Nanobody variants against a putative zinc ribbon domain-containing protein

The target was a putative zinc ribbon domain-containing protein, or possibly one domain of it. Its site combined a helical surface rich in methionine, alanine and leucine with neighbouring loops.

Target sequence: MDQTTKQMCESCGMPTDDKTSSKFDTRYCIYCQDQNTRVLKSKKEVREGSIQAAMRLMNKSRKEAEKMADEMMSKLPRWQTQKRIS

Starting nanobody (VHH): EVQLVESGGGLVQPGGSLTLSCAASGFTSGNGIDAWYRQAPGKKRELVAGIMQLDVTFYMDSVKGRFTISRDNAKNSVYLQMNSLRAEDTAVYYCARILYNFHDFDNYKISWGQGTLVTVSS

Structure prediction before any mutation:
Amino acid sequence: MDQTTKQMCESCGMPTDDKTSSKFDTRYCIYCQDQNTRVLKSKKEVREGSIQAAMRLMNKSRKEAEKMADEMMSKLPRWQTQKRIS
Amino acid sequence: EVQLVESGGGLVQPGGSLTLSCAASGFTSGNGIDAWYRQAPGKKRELVAGIMQLDVTFYMDSVKGRFTISRDNAKNSVYLQMNSLRAEDTAVYYCARILYNFHDFDNYKISWGQGTLVTVSS
Repeated sequence: MDQTTKQMCESCGMPTDDKTSSKFDTRYCIYCQDQNTRVLKSKKEVREGSIQAAMRLMNKSRKEAEKMADEMMSKLPRWQTQKRIS
Repeated sequence: EVQLVESGGGLVQPGGSLTLSCAASGFTSGNGIDAWYRQAPGKKRELVAGIMQLDVTFYMDSVKGRFTISRDNAKNSVYLQMNSLRAEDTAVYYCARILYNFHDFDNYKISWGQGTLVTVSS
């Protein structure tokens, strides 16, 4: 089984490899973490990208895409760490 | 470079079940989104279900609770279990693998299978 292609961006869910993983934090892709500033895209920015993917690739209305994006993002590790209660 | 081959379509009575399979070749990695779409006569192609990394899944509303998408990484295959089929589920079903740059959406690649016909008829 592939080792590089099992990696995924924990922020947006895109698959990553040695070229698309962030040099600063391999949990994230180079598109979520700016390789010059180290700044991660905000939740709002990632959410908007997921909405656009659903609308353009999955032919969903904006309202449907928002529901899908929220459900998808709630399962990605970056957004689950904000739910730590203990 | 990815080639996708669907199977499992056919004729089934209302209330019946079918399992669609999509075997991928030429590229073994788990890519961005693996999905099933369908297109009924006179209607736009629509997403039925999708699965991404970490087994995050999503479904169109009309199939929730009836259809289940799954993936077998060892076989590089994606499945759609369809239960409680209705006449409205009649369509050509396509599997798709979507590789995209989340931040530069115009630079994506989508690979489609050739489609498999599902007919639900009383």

All structures, and all gains, losses and ties in binding, were computed rather than measured. Numbering is sequential along each chain. Target residues are labelled as such, and all others belong to the binder, whose three recognition loops are CDR1 to CDR3. Each round was built on the running best and compared with it.

Round 1. V56D probably made a worse binder, and the starting design remained the running best. In CDR2, V56 had rested against target M72, whereas the variant could not be placed reliably on the target. A charged carboxylate would plausibly be a poor partner for that nonpolar side chain.

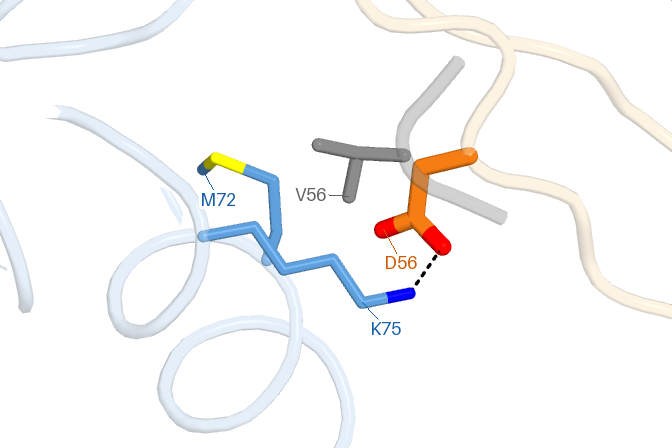
V56D is shown with target M72 and K75, with the old side chain gray, the new one orange and target residues blue. Throughout, dashed lines are the polar contacts of just the one model drawn; the text goes by what most predictions agree on, which may be fewer bonds.

Round 2. Mutant F58G showed greatly enhanced predicted binding and became the running best. The CDR2 phenylalanine had lain against target M58 and M68, while glycine only grazed these and target K60. Nearby, however, the L54 backbone gained a hydrogen bond to target K75, and V56 reached target M68 and E71. The bulky ring had probably kept the rest of the loop from settling.

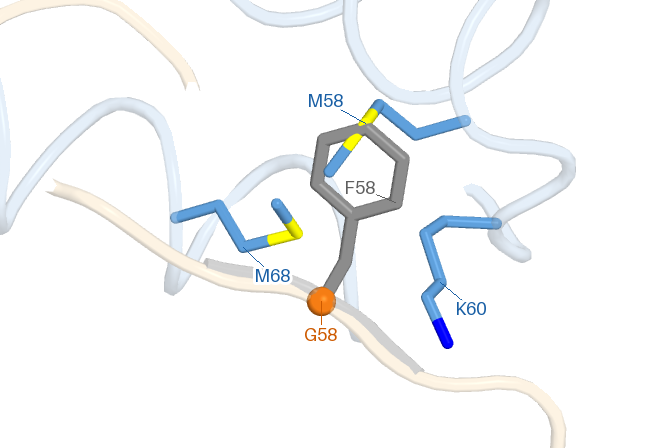
F58G is shown with target M58, K60 and M68, the old binder overlaid on the new pose.

Round 3. Introducing L54Y brought a decline in predicted binding, and it was not kept. This CDR2 position retained its backbone hydrogen bond and its contacts with target K75 and L76, but lost target M8 and M72. Branched leucine seemed to fit among the methionines better than a flat ring.

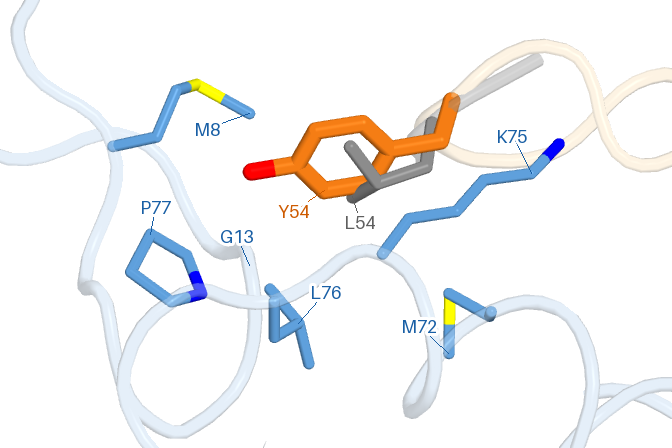
L54Y is shown with target M8, M72, K75 and L76.

Round 4. With M52L, the modelled interaction was severely undermined, so methionine stayed. M52 in CDR2 had touched target A53, A54 and M58, but leucine reached only the last. A salt bridge from framework K64 to target E64 also disappeared. The longer, unbranched methionine may have been needed to reach the small alanines on the helix.

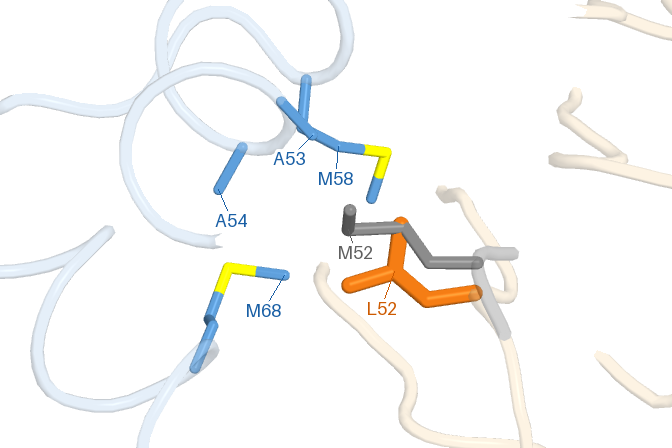
M52L is shown with target A53, A54, M58 and M68.

Round 5. Carrying N101S/F105R, the nanobody was predicted to bind less readily, and both mutations were dropped. In CDR3, serine lost the contact of N101 with target Y31. F105 had covered target Q52, A53, R56 and L57, whereas arginine offered only a backbone hydrogen bond to target R56. Target E64 lost both its salt bridge to K64 and an unfavorable approach by D61. Reduced packing was a plausible cause, though neither mutation was tested alone.

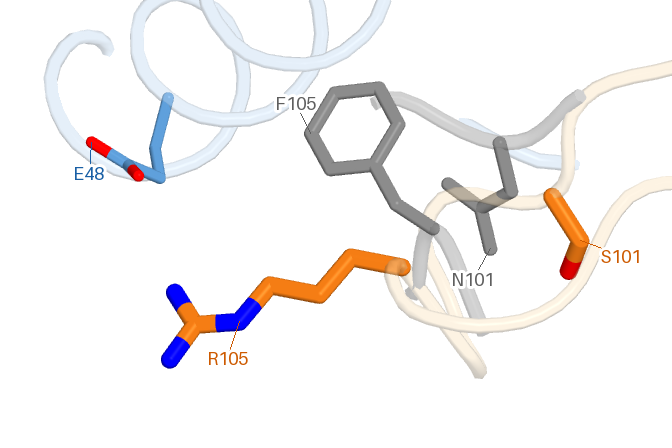
N101S/F105R is shown with target E48, the old binder overlaid on the new pose.

Round 6. H103F was rated a probably worse binder and was set aside. The CDR3 histidine had contacted target Y31 and K41. Phenylalanine kept both and added target C32 and V46, while Y100 gained target M14. These added contacts did not explain the decline.

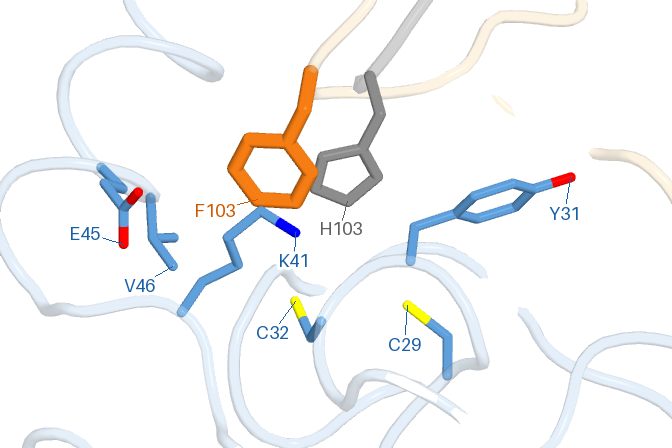
H103F is shown with target Y31, C32, K41 and V46.

Round 7. Mutant M52H/Y59E showed sharply diminished predicted binding and was discarded. In CDR2, M52 had met target A53, A54 and M58, and the Y59 backbone had hydrogen-bonded to target K60. No dependable complex emerged for the variant. A polar ring may have suited the nonpolar patch poorly, but its effect could not be separated from that of the glutamate.

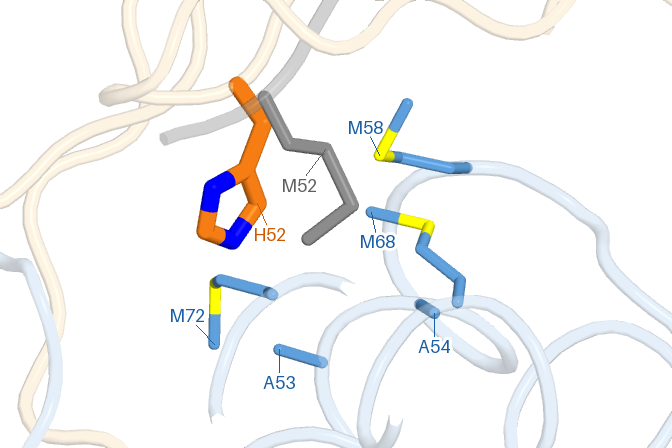
M52H is shown with target A53, A54, M58, M68 and M72.

Round 8. Introducing M52L/H103F produced a large decline in computed binding, leaving the running best unchanged. L52 lost target A53, while F103 contacted target Y31 and K41 as histidine had. Q53 gained contacts with target C12 and M14, but I33, L54 and V56 each lost an interaction. The result agreed with the declines seen for each mutation alone.

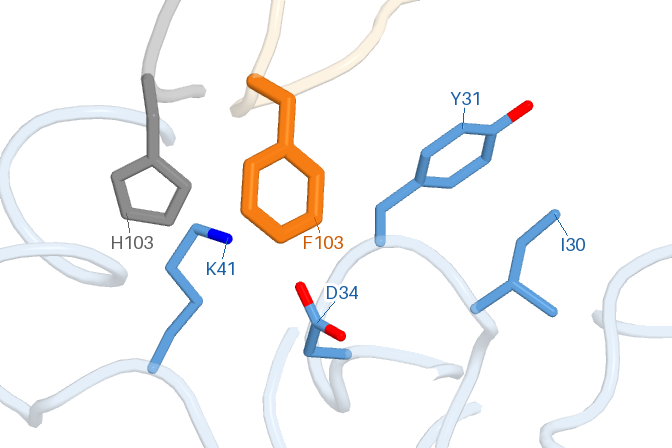
H103F is shown with target I30, Y31, D34 and K41, the old binder overlaid on the new pose.

Round 9. T28W left the modelled interaction essentially undisturbed and was not adopted. Neither residue at this CDR1 position made a lasting contact with the target, so the large indole apparently added no useful surface.

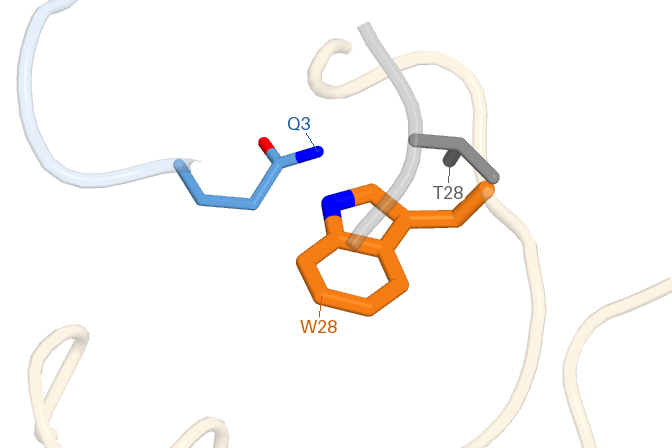
T28W is shown with target Q3.

Round 10. With G32Y, the nanobody was predicted to bind more readily and became the running best. Glycine at this CDR1 position had made no consistent contact. Tyrosine lay against target Q3 and P15 and hydrogen-bonded to the glutamine. F27 gained the same partners, and the T28 backbone also bonded to target Q3. Anchoring CDR1 on the target's N-terminal loops apparently outweighed the loss of N101 packing with target Y31 and of the D106 salt bridge to target R56.

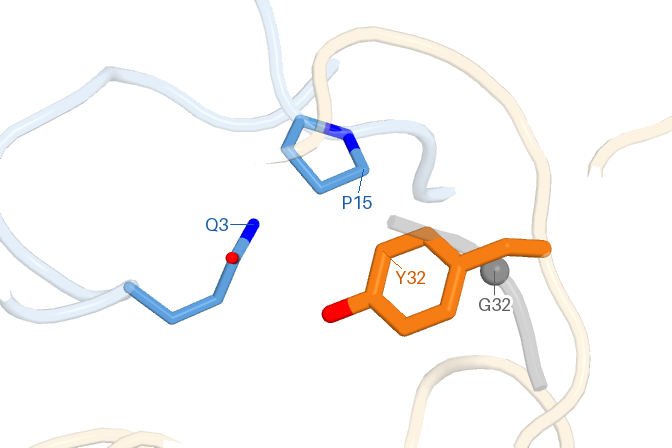
G32Y is shown with target Q3 and P15.

Round 11. I33S was predicted to make a far worse binder and was rejected. I33 in CDR1 had sat against target L57 and M58, while serine made no stable contact. F27 also lost target Q3, K6 and P15, suggesting that the hydrophobic isoleucine helped position the whole loop.

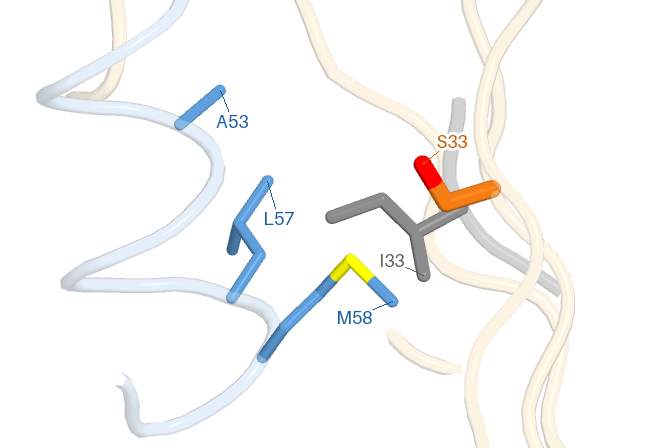
I33S is shown with target A53, L57 and M58.

Round 12. Mutant I33W showed greatly diminished predicted binding, so isoleucine stayed. The variant had no reliable placement, leaving its fit against target L57 and M58 unknown. Taken with I33S, this suggested that the position needed both nonpolar character and moderate size.

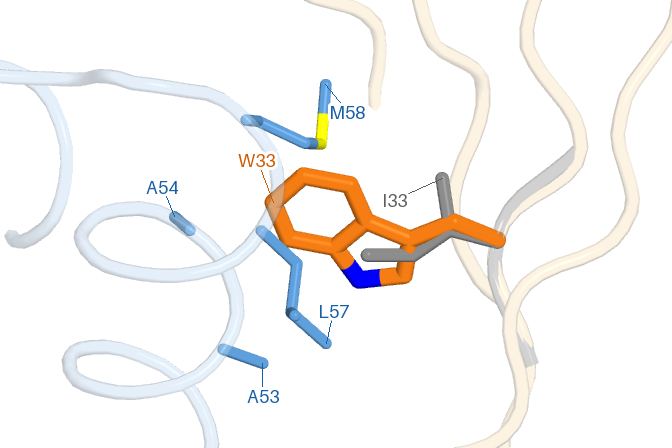
I33W is shown with target A53, A54, L57 and M58, the variant overlaid on the earlier design's pose.

Round 13. Introducing F102L/F105V gave an improvement in predicted binding, and the pair entered the running best. In CDR3, F102 had touched target C12 and G49, whereas leucine lay along the helix at target V46, G49 and S50. Valine kept the partners of F105, target Q52, A53, R56 and L57. N101 regained target Y31, M52 regained target A53, and F27 exchanged target K6 for T5. Smaller nonpolar side chains may have seated the loop better, although neither mutation could be credited alone.

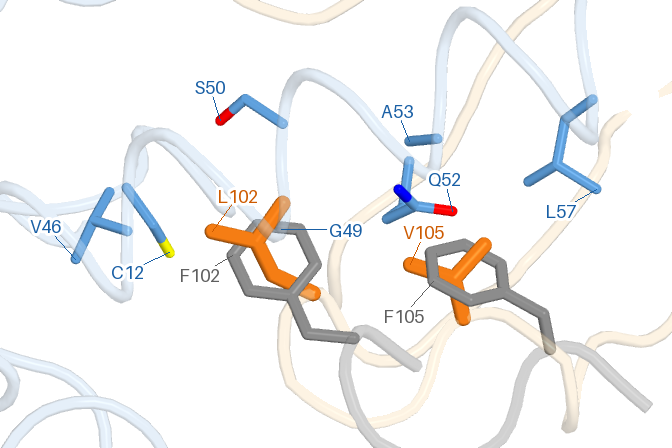
F102L/F105V is shown with target C12, V46, G49, S50, Q52, A53 and L57.

Round 14. With L102F/Y108D, the modelled interaction was strongly undermined, and the pair was dropped. F102 met target K41, E45 and G49, leaving target V46 and S50. Further along CDR3, aspartate traded the tyrosine's contact with target L57 for a salt bridge to target R56. The binder shifted, with L54 gaining target M8 and F27 losing target Q3, T5 and P15. The new charge pair apparently did not offset the lost packing, though each mutation's share was unresolved.

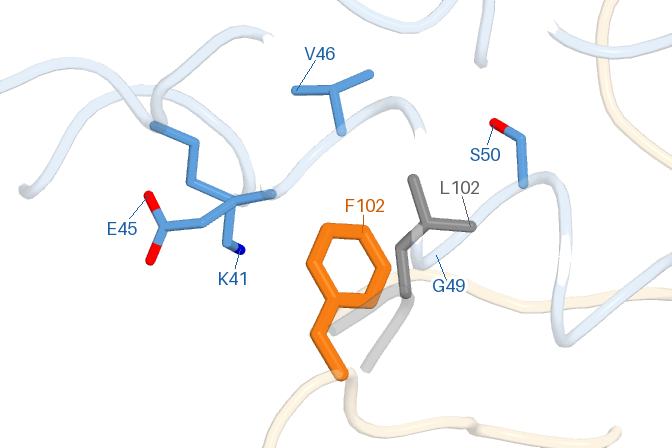
L102F is shown with target K41, E45, V46, G49 and S50, the old binder overlaid on the new pose.

Round 15. Carrying N31T, the nanobody was expected to bind less readily, and asparagine was retained. N31 in CDR1 had leaned on target M14, while threonine only brushed target M14 and P15. L54 gained target M8, but F27 lost target Q3, T5 and P15. Branching close to the backbone may have disturbed the loop's fit.

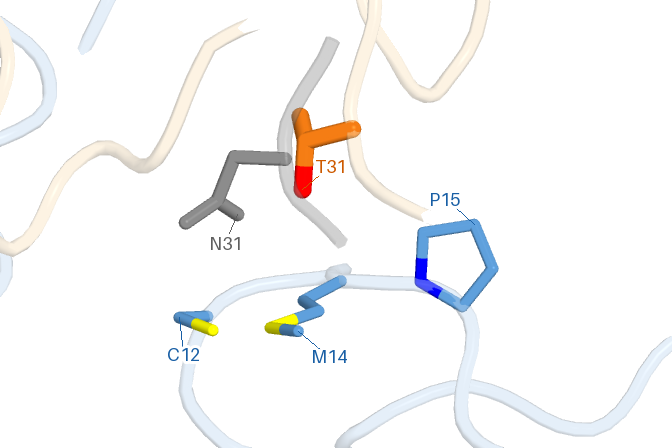
N31T is shown with target C12, M14 and P15.

Round 16. G58S was probably a neutral change in predicted binding, and glycine stayed. Serine made fuller contact with target K60 and M68, but M52 lost target A53 and A54, and Y32 lost its hydrogen bond to target Q3. This CDR2 position appeared to accept either small residue better than phenylalanine.

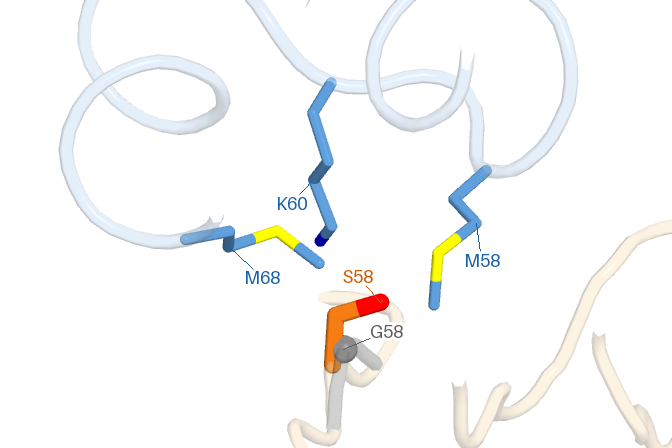
G58S is shown with target M58, K60 and M68.

Round 17. Mutant Q53Y/L102G showed steeply diminished predicted binding and was not kept. In CDR2, tyrosine retained target G13 and exchanged target M72 for M14 and P15. Glycine gave up the leucine's contacts with target V46, G49 and S50 and only skimmed target Y31. L54 gained target M8 and H103 hydrogen-bonded to target K41, but F27 lost target Q3, T5 and P15. Lost helix packing was a plausible cause, though the mutations were not separated.

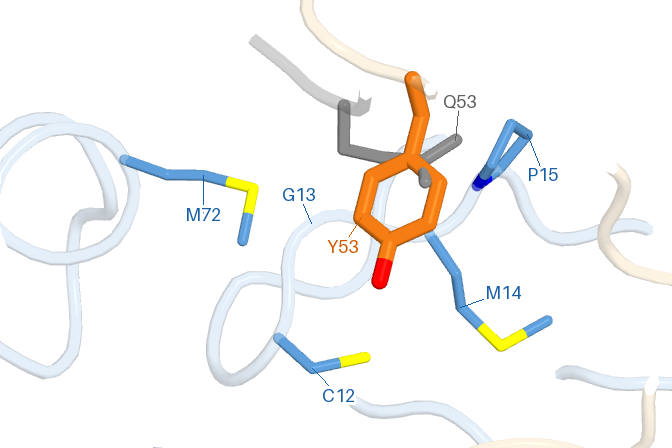
Q53Y is shown with target G13, M14, P15 and M72.

The best design overall came from round 13 and carried G32Y/F58G/F102L/F105V. It was predicted to bind far better than the start, with a confidently modelled interface.

Final sequence: EVQLVESGGGLVQPGGSLTLSCAASGFTSGNYIDAWYRQAPGKKRELVAGIMQLDVTGYMDSVKGRFTISRDNAKNSVYLQMNSLRAEDTAVYYCARILYNLHDVDNYKISWGQGTLVTVSS

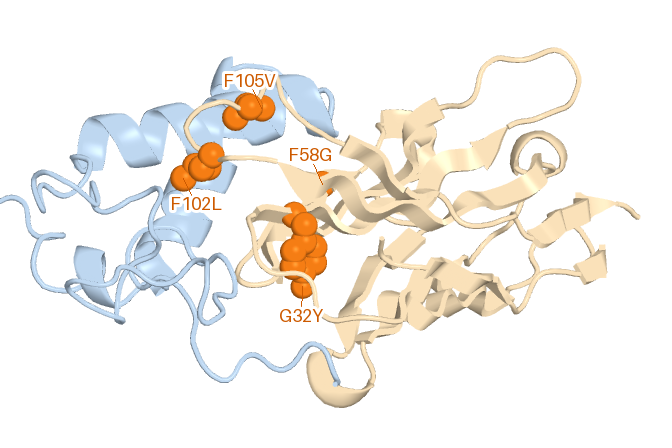
The final complex is shown with the target pale blue, the binder pale orange and the side chains that differ from the start as orange spheres.

Against this target, the predictions favored closely fitted nonpolar side chains on the helices. These were a medium-sized I33 against target L57 and M58, a flexible M52 reaching target A53 and A54, and aliphatic L54 and V56 around target M72, with a small residue at binder position 58. In CDR3, they favored L102 and V105 as a pair and histidine over phenylalanine at 103, with Y108 retained beside target L57. On the target's loops, they favored Y32, able both to pack and to hydrogen-bond at target Q3, and N31 beside target M14.

The predictions argued against aspartate at binder position 56, aromatic rings at 54 and 58, leucine at 52, and either a small polar or a very large residue at 33. Charged residues at 59, 105 and 108 and glycine at 102 also fared poorly, though only paired mutations tested them. Added contact at a single position was an unreliable guide, since the predicted gains all came with new contacts elsewhere in the binder as well.